# Side-chain choices for a minibinder against Francisella LolB

A phenylalanine on the face of a β-sheet was the landmark of this site on the outer-membrane lipoprotein LolB from Francisella tularensis subsp. holarctica. Nearby lay small residues, lysines and a proline-containing loop.

Target sequence: CATTQTNVTAITTKTVFNQETTYHNLLKLKKWQANGFIGIIYDNQAESANYTYLQDGDNFSIKLYGPLGIGSIEIKGDTNSVSLANSKGQKLTAKDAKTLMLEQLGWYVPVEGLKYWIKAIAIPNIRQTSELNTNNLLSKLSQNGWSISYSNYQLVDSKYPLPTKIRMSRDNLTLKIVIKSWQI

Starting 93-residue minibinder: HKKKKLKFFVKVGDKEFEVDEKQLEKFFKEVEKFLEENGIDPDKFREEFEEYVEDFVEFYEDDDDDDFFFQTFYFPFKGGGELEIRIALENEN

The two are predicted to dock like this:
Amino acid sequence: CATTQTNVTAITTKTVFNQETTYHNLLKLKKWQANGFIGIIYDNQAESANYTYLQDGDNFSIKLYGPLGIGSIEIKGDTNSVSLANSKGQKLTAKDAKTLMLEQLGWYVPVEGLKYWIKAIAIPNIRQTSELNTNNLLSKLSQNGWSISYSNYQLVDSKYPLPTKIRMSRDNLTLKIVIKSWQI
Amino acid sequence: HKKKKLKFFVKVGDKEFEVDEKQLEKFFKEVEKFLEENGIDPDKFREEFEEYVEDFVEFYEDDDDDDFFFQTFYFPFKGGGELEIRIALENEN
């Protein structure tokens, strides 16, 4: 489907969402793009970049880039494999996304879970614990060893309450994600 | 929130230098020739770089965790030349 211009509105403190309805609406959302800024903190190193994250069913693409697109890295994949490419056209492919990213970048992105967590929903049918804010939206989520916090929700397309700030950590990896815009 | 100071560390060709945010004109002047030689519009680079720095600062300034952050860019160009820029956001003390 062609993307349309998205509308974003503030969520007042008085609005209370139905948790089950919100979860199912976001779970059904299989094609989307998120854009923003990401901070990656791993061991003694920190990296930052602009990002574009596209999800289309089981296919995904995460592009990280600096000013003028210089120094770009693209992480693409599906259920079977992941590839990592740089702006010089060098490309590597592997079945194990985490290992490929660690070897080539020195850090990783948990792509299997992130397609749910960036939308502020848990992976279905997997143990999790959570806390809700006063709007009845996720403020914290723990799943698969990850601790995730969400803040600064906005209502996207008059339908999707989505966070603009996400902090995720597991072991010695912390991801700080700001979402500036969506194409849904 | 902690007060933080922005610094830039630059390697271009055989030159290395460090500037703070008050010295951004020196930064852009020092890299201008390199950018032009590699087909990059210096004015457009400046605009995009300043926007990136604003996002970087805003992203980390509110953080109540670690005391400094940095980001390194490598701009490898045909002919083996490189431009390396590191942006650091440090506590002022």

The binder's second helix ran across target Phe37 to the loop from Pro67 to Ile70, with its third strand alongside. Each mutant was made from, and compared with, the best design so far, called the baseline. All structures and effects here came from modelling, and none was checked by experiment.

## 1. E48L

E48L was predicted to bind more weakly and was dropped. Binder Glu48 had rested against target Pro67 and Leu68. Leucine might seem a natural partner for those nonpolar residues, but the mutant had no reliable pose, so the contacts could not explain the loss.

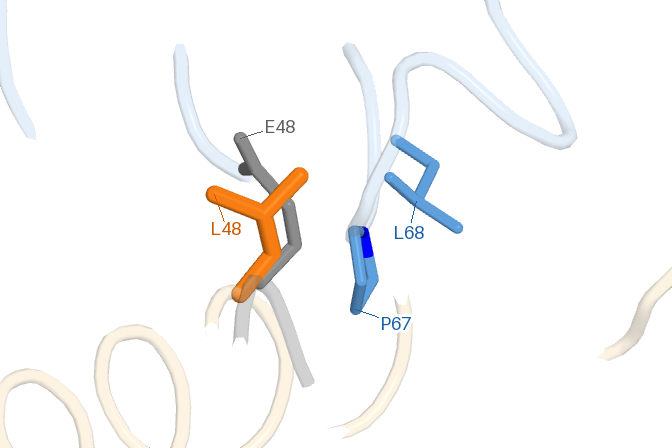
E48L beside target Pro67 and Leu68, with the old side chain gray, the new one orange and target residues blue. Throughout, dashed lines are the polar contacts of just the one model drawn; a bond that most other predictions lack is treated as absent in the text.

## 2. Y52F/F59W/D62Q

Y52F/F59W/D62Q scored level with the baseline and was not kept. Binder Phe52 retained most of the tyrosine's packing but lost its hydrogen bonds to the target backbone at Ser48 and Ala49. Trp59 gave up target Ile38 and Val178 while bonding to the Lys176 backbone, and Gln62 hydrogen-bonded to target Lys165. Gains and losses may have cancelled.

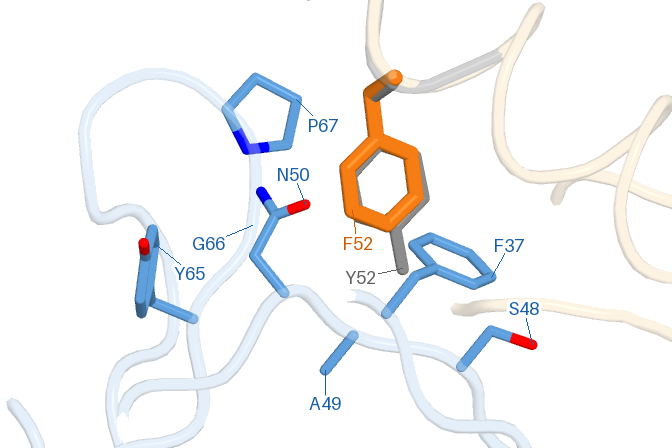
Y52F among target Phe37, Ser48, Ala49, Asn50 and Pro67.

## 3. F59M

With F59M, the modelled interaction got much stronger, and this mutant became the baseline. Binder Met59 kept the phenylalanine's contacts with target Phe37, Ile38, Gly39 and Lys176, losing only Val178.

A flexible side chain may have fitted this patch better than a rigid ring, letting its neighbours settle. Binder Tyr52 and Tyr60 gained hydrogen bonds to target Ser48 and the Glu47 backbone, respectively, although binder Asp65 lost its salt bridge to target Arg167.

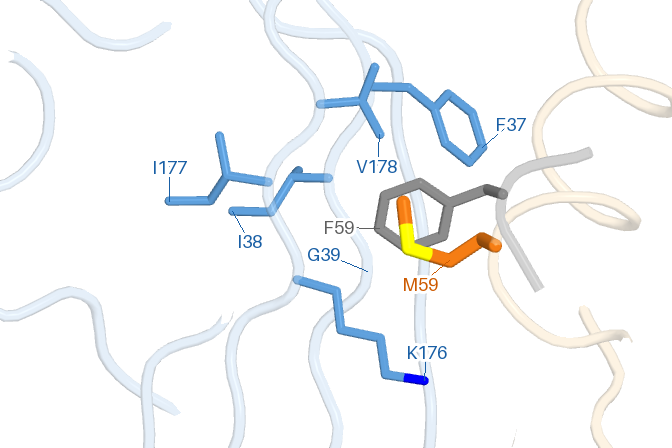
F59M against target Phe37, Ile38, Gly39 and Lys176.

## 4. E48T/Y52M/Y60I

E48T/Y52M/Y60I was far less likely to bind, by the model, and was discarded. In the baseline, binder Glu48, Tyr52 and Tyr60 had hydrogen-bonded to the target backbone at Leu68, Ser48 and Glu47, respectively, and all had contributed packing. No dependable pose emerged, and the damage could not be assigned to any one substitution.

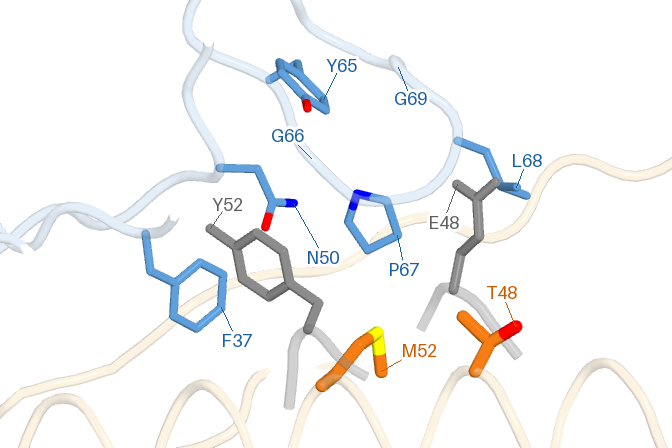
Y52M and E48T near target Phe37, Asn50, Pro67 and Leu68.

## 5. Y52N

Y52N scored far below the baseline. Binder Tyr52 had spanned target Phe37, Ala49, Asn50, Gly66 and Pro67 while hydrogen-bonding to Ser48. Asparagine kept only the Pro67 contact and added a hydrogen bond to Asn50. A small polar group apparently could not replace a ring that bridged sheet and loop, so tyrosine stayed.

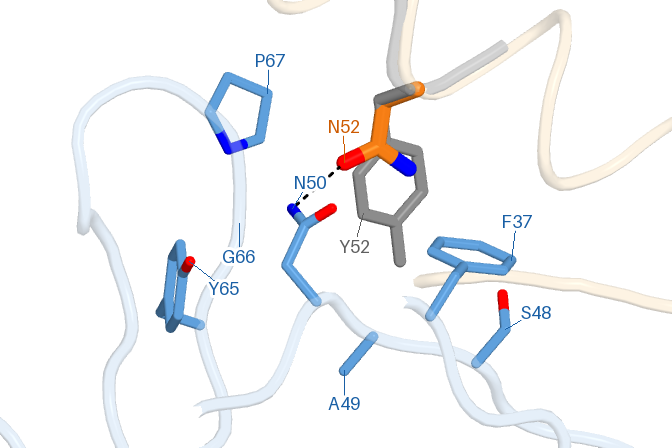
Y52N amid target Phe37, Ser48, Asn50 and Pro67.

## 6. M59L

M59L left predicted binding about unchanged, and methionine was retained. Binder Leu59 still touched target Phe37 and Lys176, and its backbone hydrogen-bonded to the latter, but the Ile38 and Gly39 contacts disappeared. Since leucine matched methionine, the earlier gain probably reflected a preference for an aliphatic side chain rather than for sulfur.

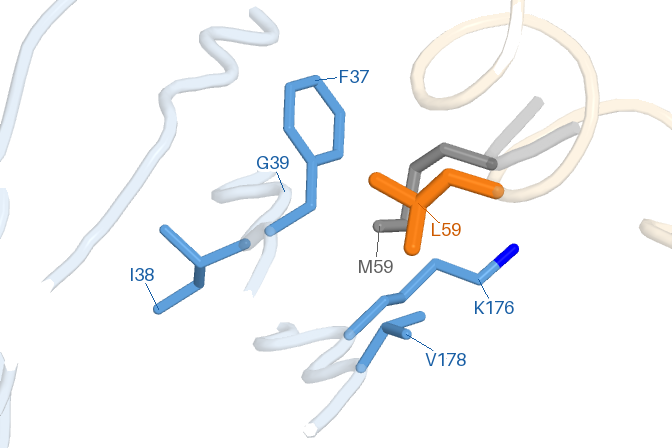
M59L beside target Phe37, Gly39 and Lys176.

## 7. D55L/F73L/F75V

D55L/F73L/F75V was predicted to bind much more weakly and was set aside. Binder Leu55 still lay against target Phe37 but could not reproduce the aspartate's salt bridge to Lys180. Binder Leu73 and Val75 still reached target Pro67 and Ile70, respectively, with smaller side chains. The missing charge pair and the reduced nonpolar surface were both plausible causes.

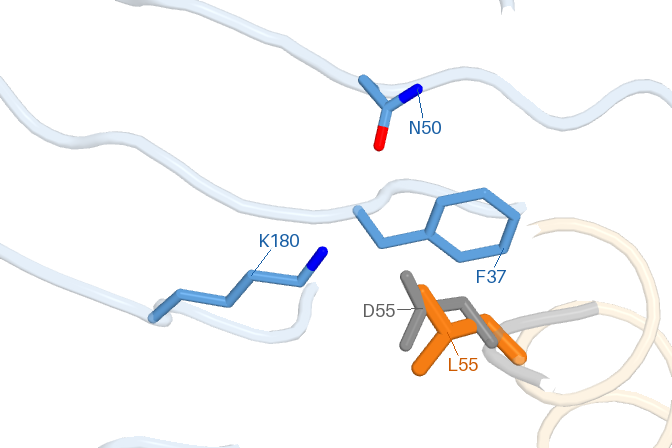
D55L near target Phe37, Asn50 and Lys180.

## 8. K44R/F73A/F75H

K44R/F73A/F75H was inferior by the score and went no further. Binder Arg44 met target Leu68 as the lysine had. Ala73, however, lost target Pro67, and His75 only grazed Ile70 and Gly71. Binder Gln71 also lost its bond to the target Ser48 backbone. Uncovering the nonpolar loop was a likely cost, though no substitution was isolated.

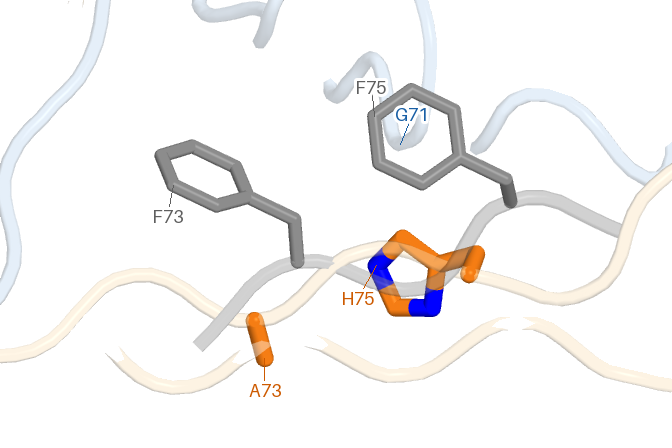
F75H and F73A with target Gly71, the old binder superimposed on the new pose.

## 9. F56H/D67N/Q71R

The modelled interaction got weaker with F56H/D67N/Q71R, so the baseline stood. Binder His56 engaged more of the target than phenylalanine had, contacting Phe37, Ser48 and Ala49 and hydrogen-bonding to Asn50. But Arg71 lost the glutamine's hydrogen bonds to target Ser48, and position 67 stayed clear of the interface.

The pose shifted, and binder Tyr52 came off target Phe37. The new histidine contacts may have come at the expense of more useful ones.

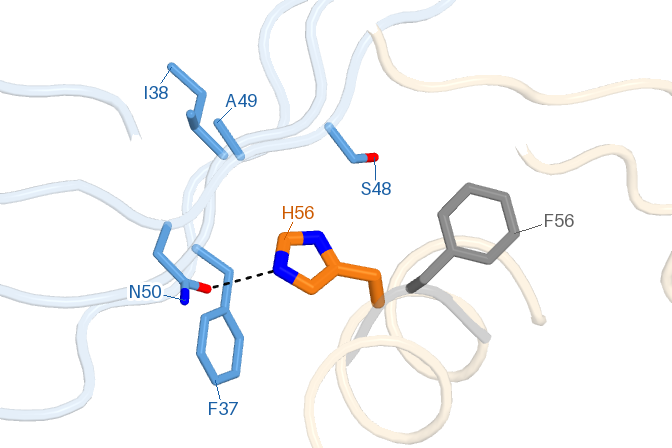
F56H facing target Phe37, Ser48, Ala49 and Asn50.

## 10. F75W

F75W made no real difference to predicted binding and was not adopted. Binder Trp75 leaned on target Ile70 just as phenylalanine had. The loop seemed to have room for a larger ring without rewarding it.

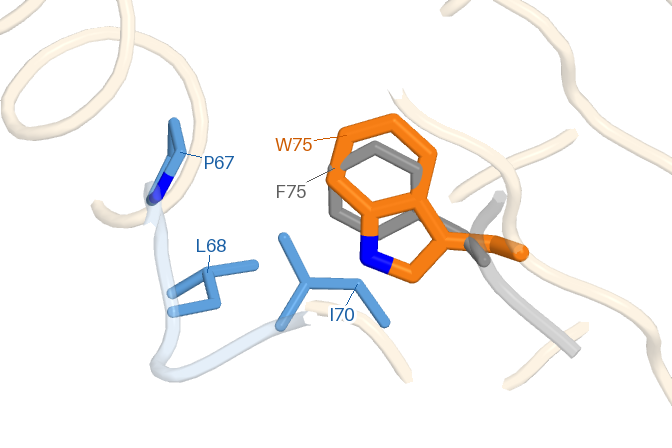
F75W next to target Pro67, Leu68 and Ile70.

## 11. Y52I/F56W/Y74W

Y52I/F56W/Y74W fell far below the baseline in score and was rejected. Binder Ile52 reached target Phe37, Asn50, Gly66 and Pro67 but lost Ala49 and the hydrogen bonds to Ser48. Trp56 picked up Phe37 and bonded to Ser48, while Trp74 made no lasting target contact. The result fitted a need for a flat ring at binder position 52, although either tryptophan could have contributed.

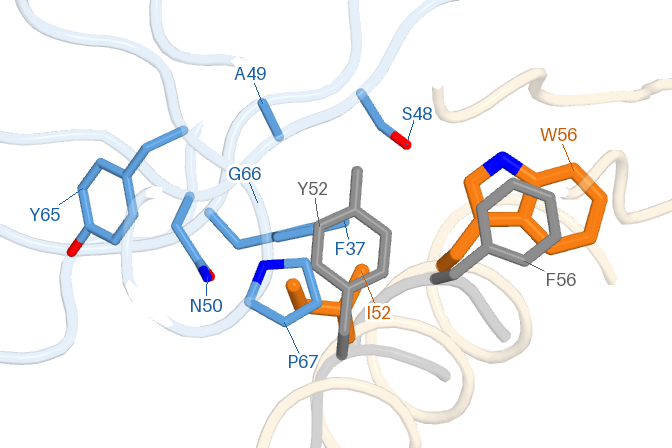
Y52I and F56W around target Phe37, Ser48, Asn50 and Pro67.

## 12. F73K

By the model, F73K was less likely to bind, and phenylalanine stayed. Binder Lys73 traded packing on target Pro67 for a hydrogen bond to the Ser48 backbone. Meanwhile, binder Tyr52, Tyr60 and Gln71 each lost a hydrogen bond to that target strand. The lysine probably both deprived the proline of a nonpolar partner and disturbed the neighbouring polar network.

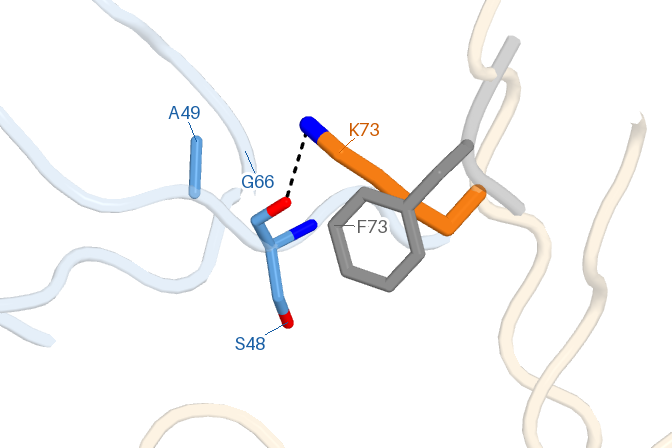
F73K near target Ser48, Ala49 and Gly66, with the old binder overlaid on the new pose.

## 13. F49M/Y52F/A88V

F49M/Y52F/A88V was predicted to bind more tightly and became the baseline. Binder Met49 settled against target Pro67, which the phenylalanine had only brushed. Phe52 kept all the tyrosine's packing and added target Ser48, while binder Tyr60 switched its hydrogen bond from the target Glu47 backbone to Ser48. Val88 lay away from the target.

Closer packing may have driven the gain, but no single substitution could be credited. The hydroxyl at position 52 did appear dispensable.

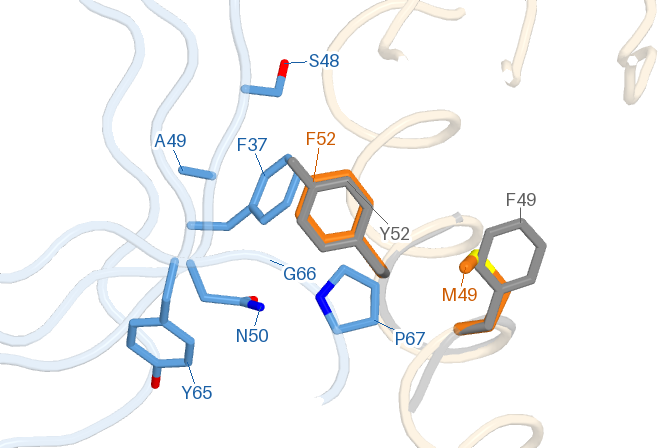
Y52F and F49M against target Phe37, Ser48, Asn50 and Pro67.

## 14. Y60W

Y60W scored on a par with the baseline and was not carried forward. Binder Trp60 preserved the hydrogen bond to target Ser48 and spread over Gly39, Ile41, Ala46 and Lys176. However, binder Asp63 lost its salt bridge to target Lys176, which may have offset the added packing.

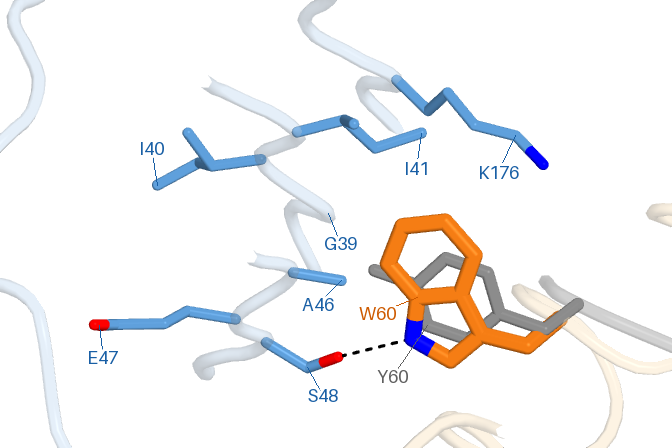
Y60W among target Gly39, Ile41, Ala46, Ser48 and Lys176.

## 15. K29R

The modelled interaction held steady with K29R, and lysine was kept. Position 29 sat in the binder's first helix, where neither side chain made a stable target contact and the substitution preserved the charge.

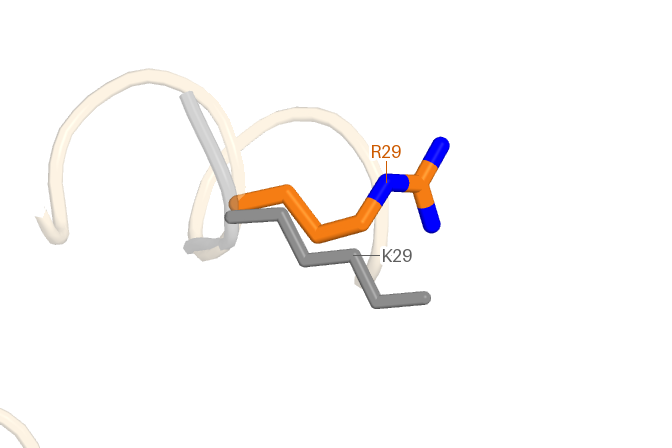
K29R, with no target residue close enough to be drawn.

## 16. Y60W/D65G/Y74I

Y60W/D65G/Y74I was neither superior nor inferior by the score, so the baseline remained. Binder Trp60 repeated its broader packing and its bond to target Ser48. Position 65 stayed off the target, and Ile74, like the tyrosine, only skimmed target Ile70. Even with a new salt bridge from binder Glu58 to target Lys165, the extra contacts brought no predicted gain.

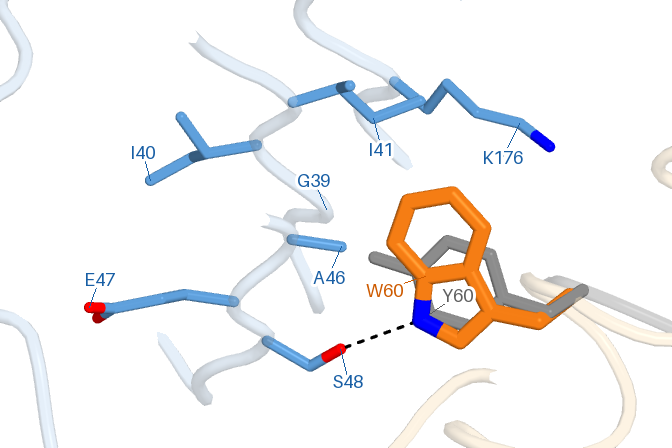
Y60W alongside target Gly39, Ile41, Ala46, Ser48 and Lys176.

## What the predictions favored

The best design was mutant 13, carrying F49M/Y52F/F59M/A88V relative to the start. It scored far above the starting binder and had a confidently predicted interface.

Final sequence: HKKKKLKFFVKVGDKEFEVDEKQLEKFFKEVEKFLEENGIDPDKFREEMEEFVEDFVEMYEDDDDDDFFFQTFYFPFKGGGELEIRIVLENEN

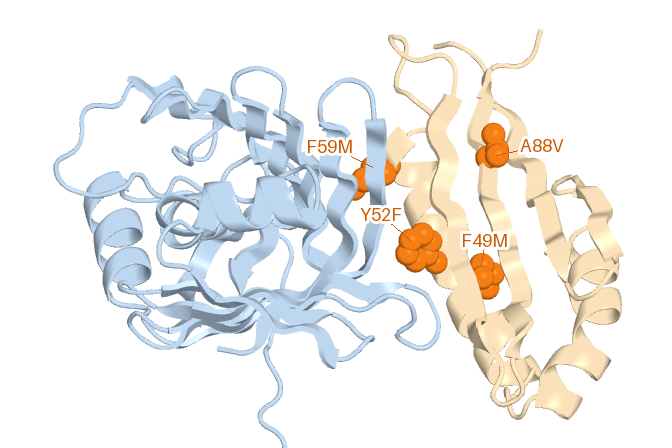
The final complex, with the target pale blue, the binder pale orange and the substituted side chains as orange spheres.

Around target Phe37, the predictions favored phenylalanine or tyrosine at binder position 52, bridging to Pro67, and an aliphatic methionine or leucine at 59, reaching Lys176. The target's Pro67 to Ile70 loop was best covered by nonpolar side chains: phenylalanine at binder 73, phenylalanine or tryptophan at 75 and, less certainly, methionine at 49.

Binder Glu48, hydrogen-bonded to the target Leu68 backbone, was worth preserving. Evidence from combined substitutions also supported Asp55 opposite target Lys180 and Gln71 beside target Ser48. Tyrosine and tryptophan served equally at binder 60, both bonding to Ser48.

The clearest things to avoid in these models were asparagine at binder 52, leucine at 48, lysine at 73 and a return to phenylalanine at 59. Every mutant without a ring at 52 or 73 scored lower, while larger rings at 60 or 75 earned nothing.